Nanobody variants against a putative Se/S carrier protein-like domain

The target was a putative Se/S carrier protein-like domain-containing protein from Bacillota, and the sequence used may represent one domain of it. The site lay mainly along the strands and loops near its C-terminus, where acidic and aromatic side chains sat beside exposed backbone.

Target sequence: MEEYLITARSVTHAQRMAQALERRGLHTVVARAPMGLTGKGCGYVLRLRGREKAAAAWGLLREMGFSPAQVFQRWDDGYSEVEL

Starting nanobody (VHH) sequence: QVQLQESGGGLVQPGGSLRLSCAASGFTFSDYGMSWVRQAPGEGREWVSYITGKSGSTYYADSVKGRFTIARDNVKNTLYLLMDSLKSDDTAVYYCARARLIINPGRVFINADVWGQGTQVTVSS

The two are predicted to dock like this:
């Protein structure tokens, strides 16, 4: 399954988003953003496997008011922003 | 037929400005990310800027950050590059491309499946 990354503004925001998703039955992993992903060199992401799970998480986070900024899909040679 | 057609290139003095346009046809423009790429004489292609289809997230090469602005009009199916504070190093053929931006540690590049014909930008005193 493809890996997807949902960006967060800080580790605290990532943790809150992950916890909210967990309560809805969606497991995610909080991790540091890959270098260069957000242009600042620091940042956090929620990792998810599979497009359906990533789309569900993206929709729920927006519905709950978290305002995640971007979602990326992992490729063999890097990451690309996608729209779910 | 999927087509991209650039326009707006020309001769400009250092410090000047230009706006490039790219008219897209034959596909659902808003479903695709778009890129500007340039090629100076005798050099390989250099990625310049990228914009996502609907969200409008923008990305820039370090060499143009703060000077160039990418934009799109999904109603008119048109991609733009506003170039300010032009330098002689910006002299190149500029191409519009339908593309995906690939980001990994240490580099950014594009994977494009449709290219325009290019428009010449010359920055000369």

Residues are numbered sequentially along each chain, not by an antibody scheme. In the starting design, the binder's CDR2 faced target Q70, E81 and E83, while its CDR3 ran along the target from W75 to S80. All structures and binding outcomes described here came from computation, and none was measured. Each step edited the incumbent, meaning the best design up to that point, and was compared with it.

Step 1. The edit L101→I changed a CDR3 leucine whose backbone formed a hydrogen bond with target S80. The variant ranked worse than the starting design and was set aside. It could not be placed reliably on the target, so its contacts were unknown. Isoleucine is the same size as leucine but branches closer to the backbone, which may have disturbed the local loop conformation.

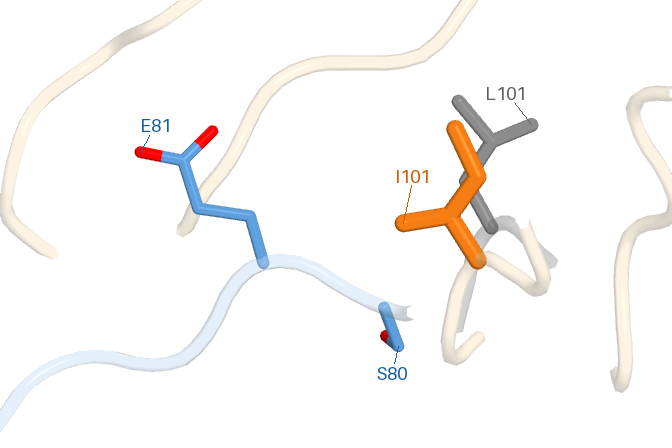
L101→I laid onto the earlier design's pose, with the old side chain in gray, the new one in orange and target S80 and E81 in blue. Here and below, any dashes link polar atoms that lie close in one sampled model; the text follows the consensus of the predictions, so the two can differ.

Step 2. In CDR2, T52→K replaced a threonine that rested against target E81. Predicted binding was essentially unchanged, and the starting design remained the incumbent. The lysine lay against target E81 and E83 and formed a salt bridge with E81, while binder N111 gained a hydrogen bond to target D77. However, binder S57 and Y59 lost their hydrogen bonds to E81, so the new charge pair probably just replaced interactions that the glutamate already had.

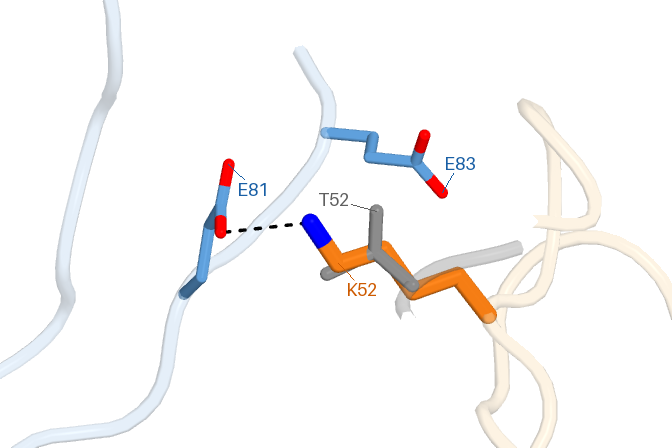
T52→K with target E81 and E83.

Step 3. K54→R + L101→F altered residues that bonded through their backbones, K54 in CDR2 to target E83 and L101 to target S80. Predicted binding was much weaker, and the pair was dropped. No dependable binding geometry emerged. A rigid ring at position 101 was a plausible cause, given that position's sensitivity in step 1, but this step did not separate the edits.

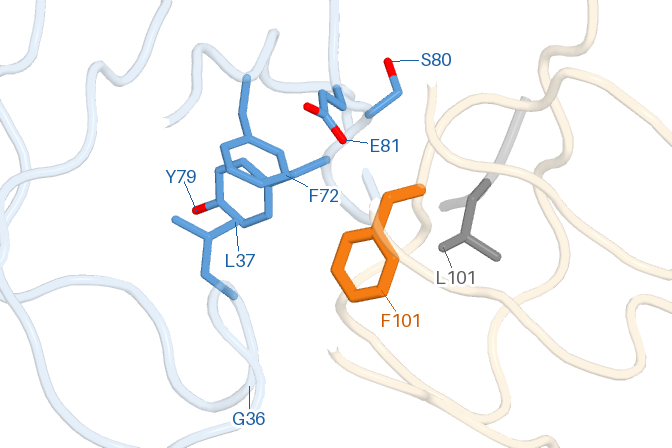
L101→F with target G36, L37, F72, Y79, S80 and E81.

Step 4. T52→E + F109→Y changed the threonine beside target E81 and a CDR3 phenylalanine in contact with target D77. The variant ranked far worse and was not kept. Its position on the target was uncertain. A glutamate placed near target E81 and E83 would probably be repelled, although the added hydroxyl at position 109 could also have contributed.

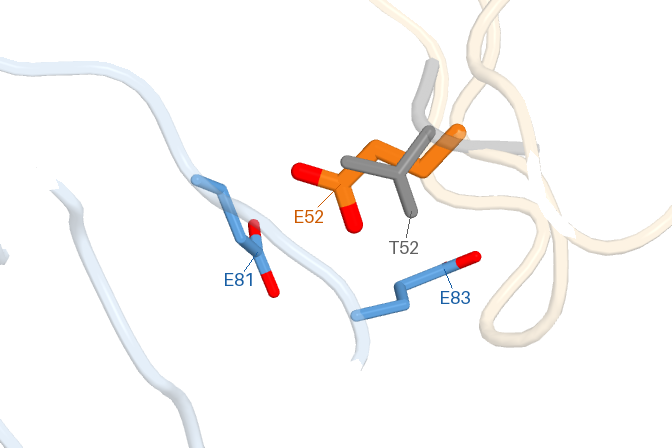
T52→E with target E81 and E83.

Step 5. R100→F + L101→H replaced adjacent CDR3 residues: the arginine had lain against target W75 and S80, and the leucine backbone had bonded to S80. The modelled interaction became much weaker, leaving the incumbent in place. No trustworthy complex was obtained. Losing a positive charge near an acidic surface may have been costly, as may fitting neighbouring rings into this part of the loop.

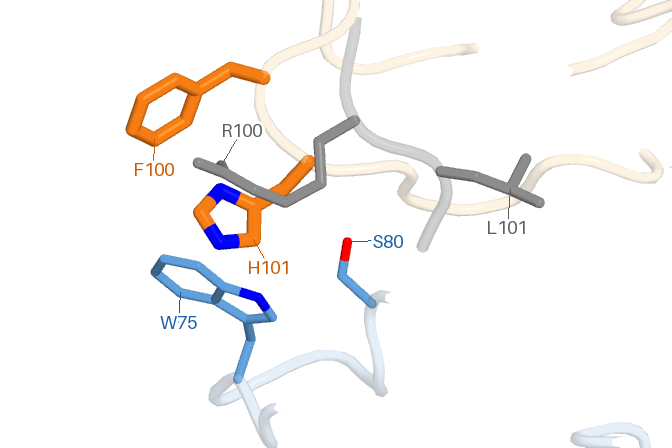
R100→F + L101→H laid onto the earlier design's pose, with target W75 and S80.

Step 6. R100→N + I103→V shortened the arginine next to target W75 and S80, along with a CDR3 isoleucine that was hydrogen-bonded, backbone to backbone, with target Y79. The pair was expected to reduce affinity greatly and was rejected. The new contacts could not be assigned with confidence. Both edits removed side-chain surface and one removed a charge, so CDR3 may have been left with too little to hold against the target.

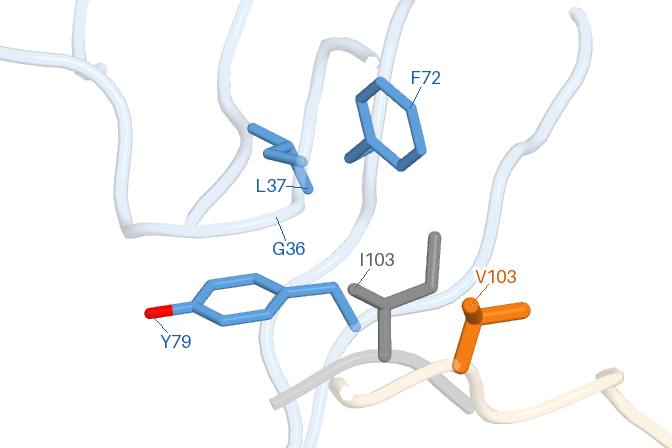
I103→V with target G36, L37, F72 and Y79.

Step 7. G53→Y + L101→Y put tyrosines in place of a CDR2 glycine that only grazed target E83 and the leucine bonded to target S80. Predicted binding was sharply reduced, and neither edit was retained. The variant had no well-defined placement on the target. Either large ring could have distorted its loop, and their effects could not be told apart.

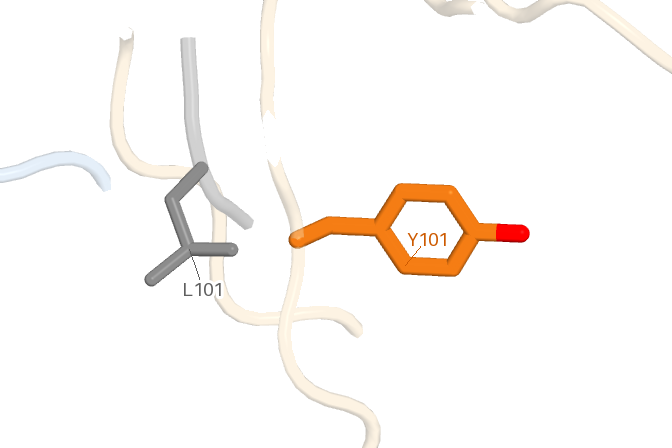
L101→Y, with no target residue close enough to be drawn.

Step 8. Further along CDR3, P105→Y + F109→G replaced a proline in marginal contact with target M35 and the phenylalanine against target D77. This variant ranked worse, so the starting design stood. Its binding mode was unresolved. Removing a proline and adding a glycine both tend to loosen a backbone, which may have made the bound shape of the loop harder to maintain.

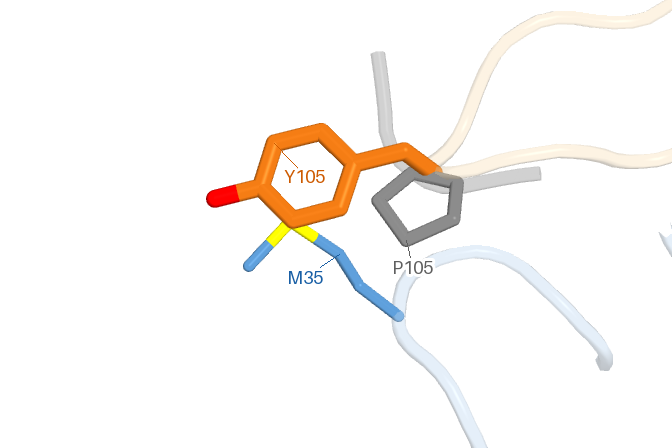
P105→Y with target M35.

Step 9. I102→T + N104→Y changed a CDR3 isoleucine that touched target D77 and G78 and an asparagine that hydrogen-bonded to the D77 backbone. Predicted binding was weaker, and the pair was discarded. The model gave no reliable view of the new contacts. Tyrosine probably could not reproduce the short amide's hydrogen bond, and threonine offered less nonpolar surface, so either edit could have been responsible.

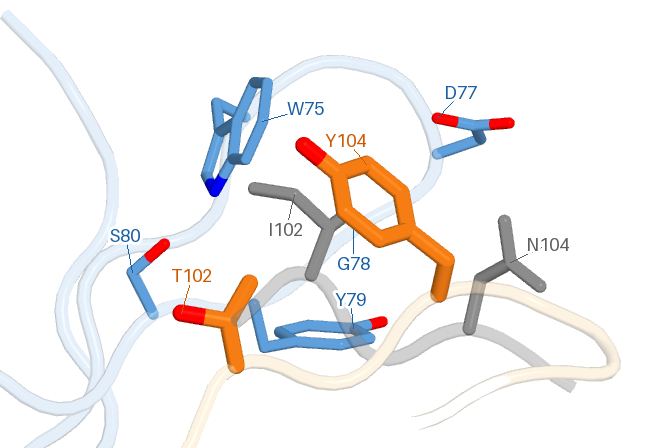
I102→T + N104→Y with target W75, D77, G78, Y79 and S80.

Step 10. S57→Q + F109→Y lengthened a CDR2 serine that hydrogen-bonded to target E81 and added a hydroxyl to the ring beside target D77. The modelled interaction got weaker, and the incumbent was retained. The predicted complex was too uncertain to inspect. Glutamine may have been too long to preserve the serine's bond, although F109→Y, shared with step 4, was also a possible cause.

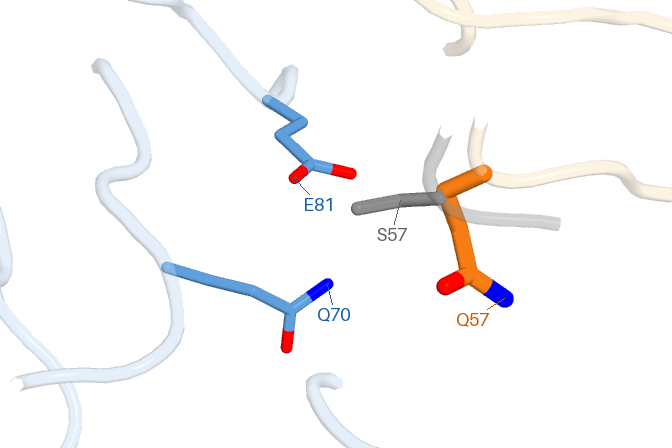
S57→Q with target Q70 and E81.

Step 11. S55→N + F109→L altered a CDR2 serine that bonded to target E83 through both backbone and side chain, together with the phenylalanine at target D77. The variant ranked about the same and was not adopted. N55 kept the backbone bond and rested against E83 without the side-chain bond. L109 made no consistent target contact, while binder N104 gained a hydrogen bond to the backbone of target G78. Neither the serine hydroxyl nor the aromatic ring appeared essential, though gains and losses may have cancelled.

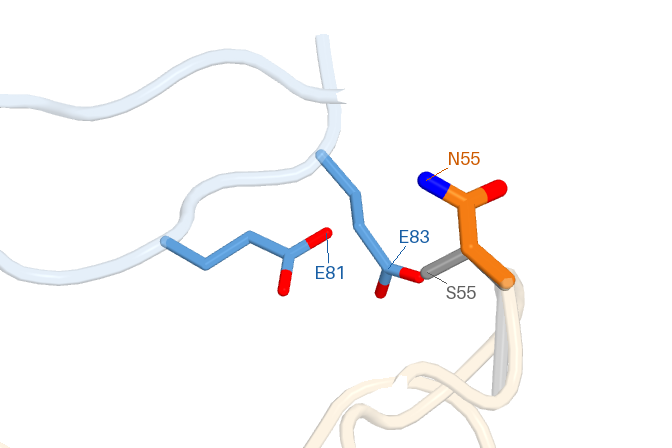
S55→N with target E81 and E83.

Step 12. G53→S + I103→F replaced the glycine at the fringe of target E83 and the isoleucine paired with the backbone of target Y79. Predicted binding was greatly improved, and this variant became the incumbent. F103 kept the backbone pairing and settled its ring against target L37, T38 and F72, while the S53 backbone bonded to E83. Elsewhere in the binder, T52 gained contact with E83, G56 gained a backbone bond to it, and R100 formed a salt bridge with target D77, although S55 lost its side-chain bond to E83. The ring probably covered a largely hydrophobic patch more fully than isoleucine had, but the closer fit of CDR2 around E83 may have mattered as well.

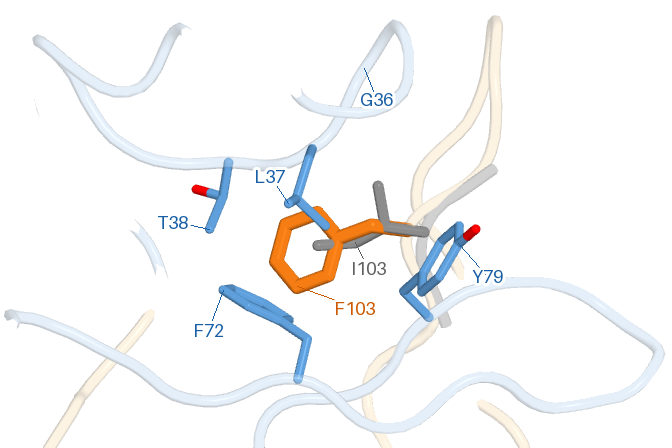
I103→F with target G36, L37, T38, F72 and Y79.

Step 13. K54→R + P105→E changed the lysine, which now lay against target E83 as well as bonding to it through the backbone, and the proline that brushed target M35. The pair was expected to enhance affinity, and both edits were carried forward. R54 preserved the lysine's contacts and added hydrogen bonds to the backbone of target E83 and L84, a role that suits the donor-rich guanidinium group. E105 scarcely reached M35, but binder G106 now paired with the M35 backbone, and binder N104 pressed against target D77 and G78. Either loop could have supplied the gain. The result also suggested that L101→F had been the more damaging edit in step 3.

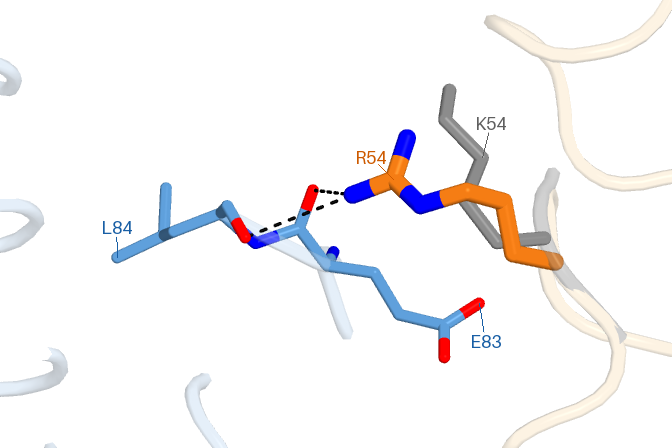
K54→R with target E83 and L84.

Step 14. The single edit I102→V trimmed the CDR3 side chain that touched target D77 and G78. The variant ranked better and took over as the incumbent. Valine retained those contacts, and binder R100 gained a hydrogen bond to target S80. A smaller side chain that was still branched and nonpolar may have let the loop seat more closely. The similarly sized but polar threonine of step 9 had been paired with another edit and so offered no clean comparison.

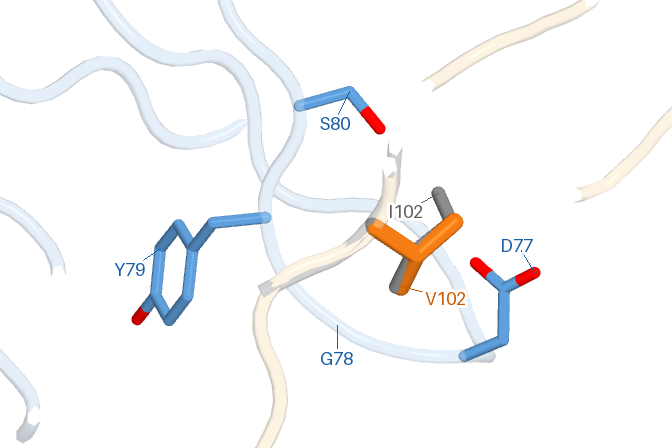
I102→V with target D77, G78, Y79 and S80.

Step 15. T52→H + N111→Y replaced the threonine, by now touching target E81 and E83 and hydrogen-bonded to E83, and a CDR3 asparagine bonded to target D77. Predicted binding was far weaker, so the step 14 design was kept. The variant could not be positioned with confidence. Both edits exchanged a small hydrogen-bonding side chain for a ring, which may have crowded the target's carboxylates and broken the bonds to them.

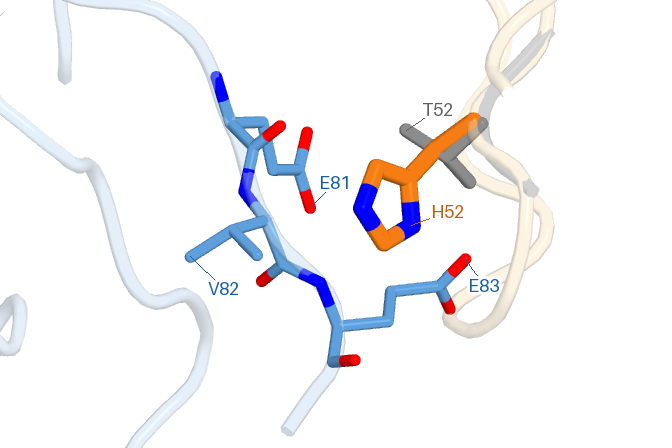
T52→H laid onto the earlier design's pose, with target E81, V82 and E83.

Step 16. R100→N + L101→R in effect moved the arginine one place along CDR3. R100 had contacted target W75, formed a salt bridge with D77 and hydrogen-bonded to S80, which the L101 backbone also bound. The variant ranked far worse and was dropped. No credible bound arrangement was found. Because net charge was preserved, the loss suggested that the arginine's exact location, the leucine beside it, or both mattered beyond overall charge.

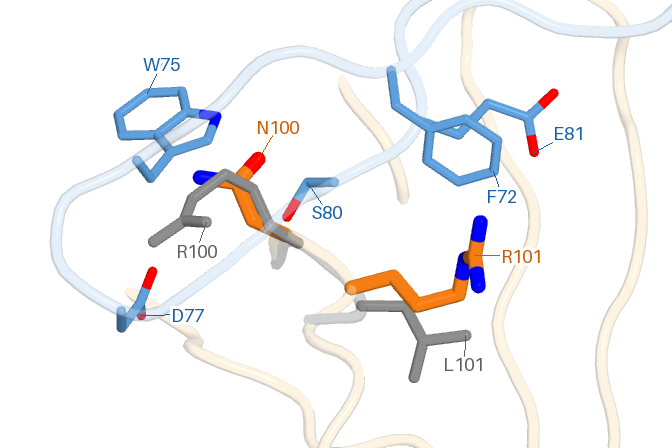
R100→N + L101→R laid onto the earlier design's pose, with target F72, W75, D77, S80 and E81.

Step 17. L101→Y + F103→I changed the leucine bonded to target S80 and restored isoleucine where phenylalanine had touched target L37 and F72 and paired with Y79. The modelled interaction became much weaker, and the incumbent stayed. The backbone bonds to S80 and Y79 survived, and I103 contacted target G36, L37 and F72. The binder shifted, however: T52 and R54 no longer rested against target E83, and S53 lost its backbone bond to it. Changes in CDR3 thus appeared able to loosen CDR2, though the share due to each edit was unknown.

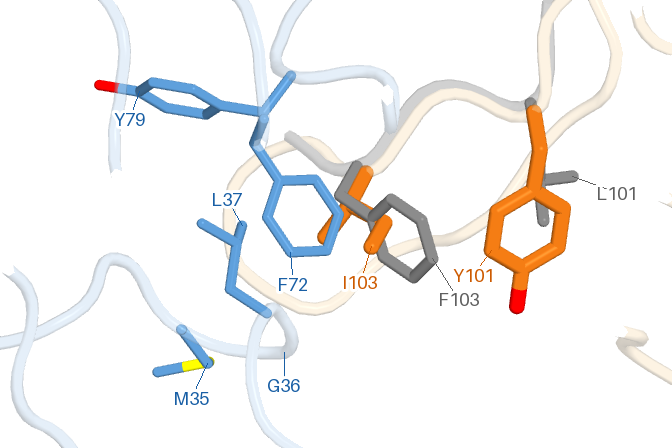
L101→Y + F103→I with target M35, G36, L37, F72 and Y79.

The best design overall was that of step 14, which carried G53→S + K54→R + I102→V + I103→F + P105→E. It ranked far better than the starting design, and its interface was predicted with confidence.

Final sequence: QVQLQESGGGLVQPGGSLRLSCAASGFTFSDYGMSWVRQAPGEGREWVSYITSRSGSTYYADSVKGRFTIARDNVKNTLYLLMDSLKSDDTAVYYCARARLVFNEGRVFINADVWGQGTQVTVSS

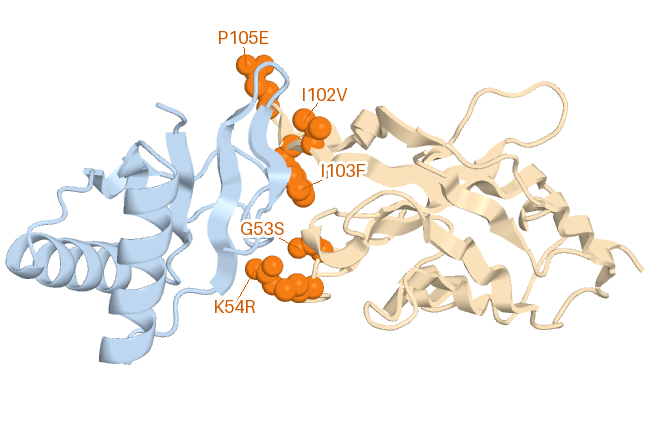
The whole final complex, with the target in pale blue, the binder in pale orange and the side chains that differ from the start as orange spheres.

Taken together, the predictions favored a binder that held the target's acidic C-terminal stretch with CDR2 and the preceding segment with CDR3. In CDR2, they favored small residues (T52, S53, G56 and S57) that, with Y59, offered hydrogen bonds to target Q70, E81 and E83, along with an arginine at 54 to reach the terminal backbone. In CDR3, they favored arginine at 100 against target W75, D77 and S80, leucine at 101, and a compact valine at 102. The preferred designs also had phenylalanine at 103, covering target L37 and F72 while pairing with the Y79 backbone, and asparagines at 104 and 111 bonding to target D77.

The predictions argued against replacing L101, since every variant that did so ranked lower. They also disfavored variants that removed R100, put a smaller aliphatic residue at 103, placed an acid at 52, or introduced rings at 52, 53, 104 or 111. Most of this evidence came from paired edits, and only the preferences for leucine at 101 and valine at 102, each over isoleucine, were shown by single edits.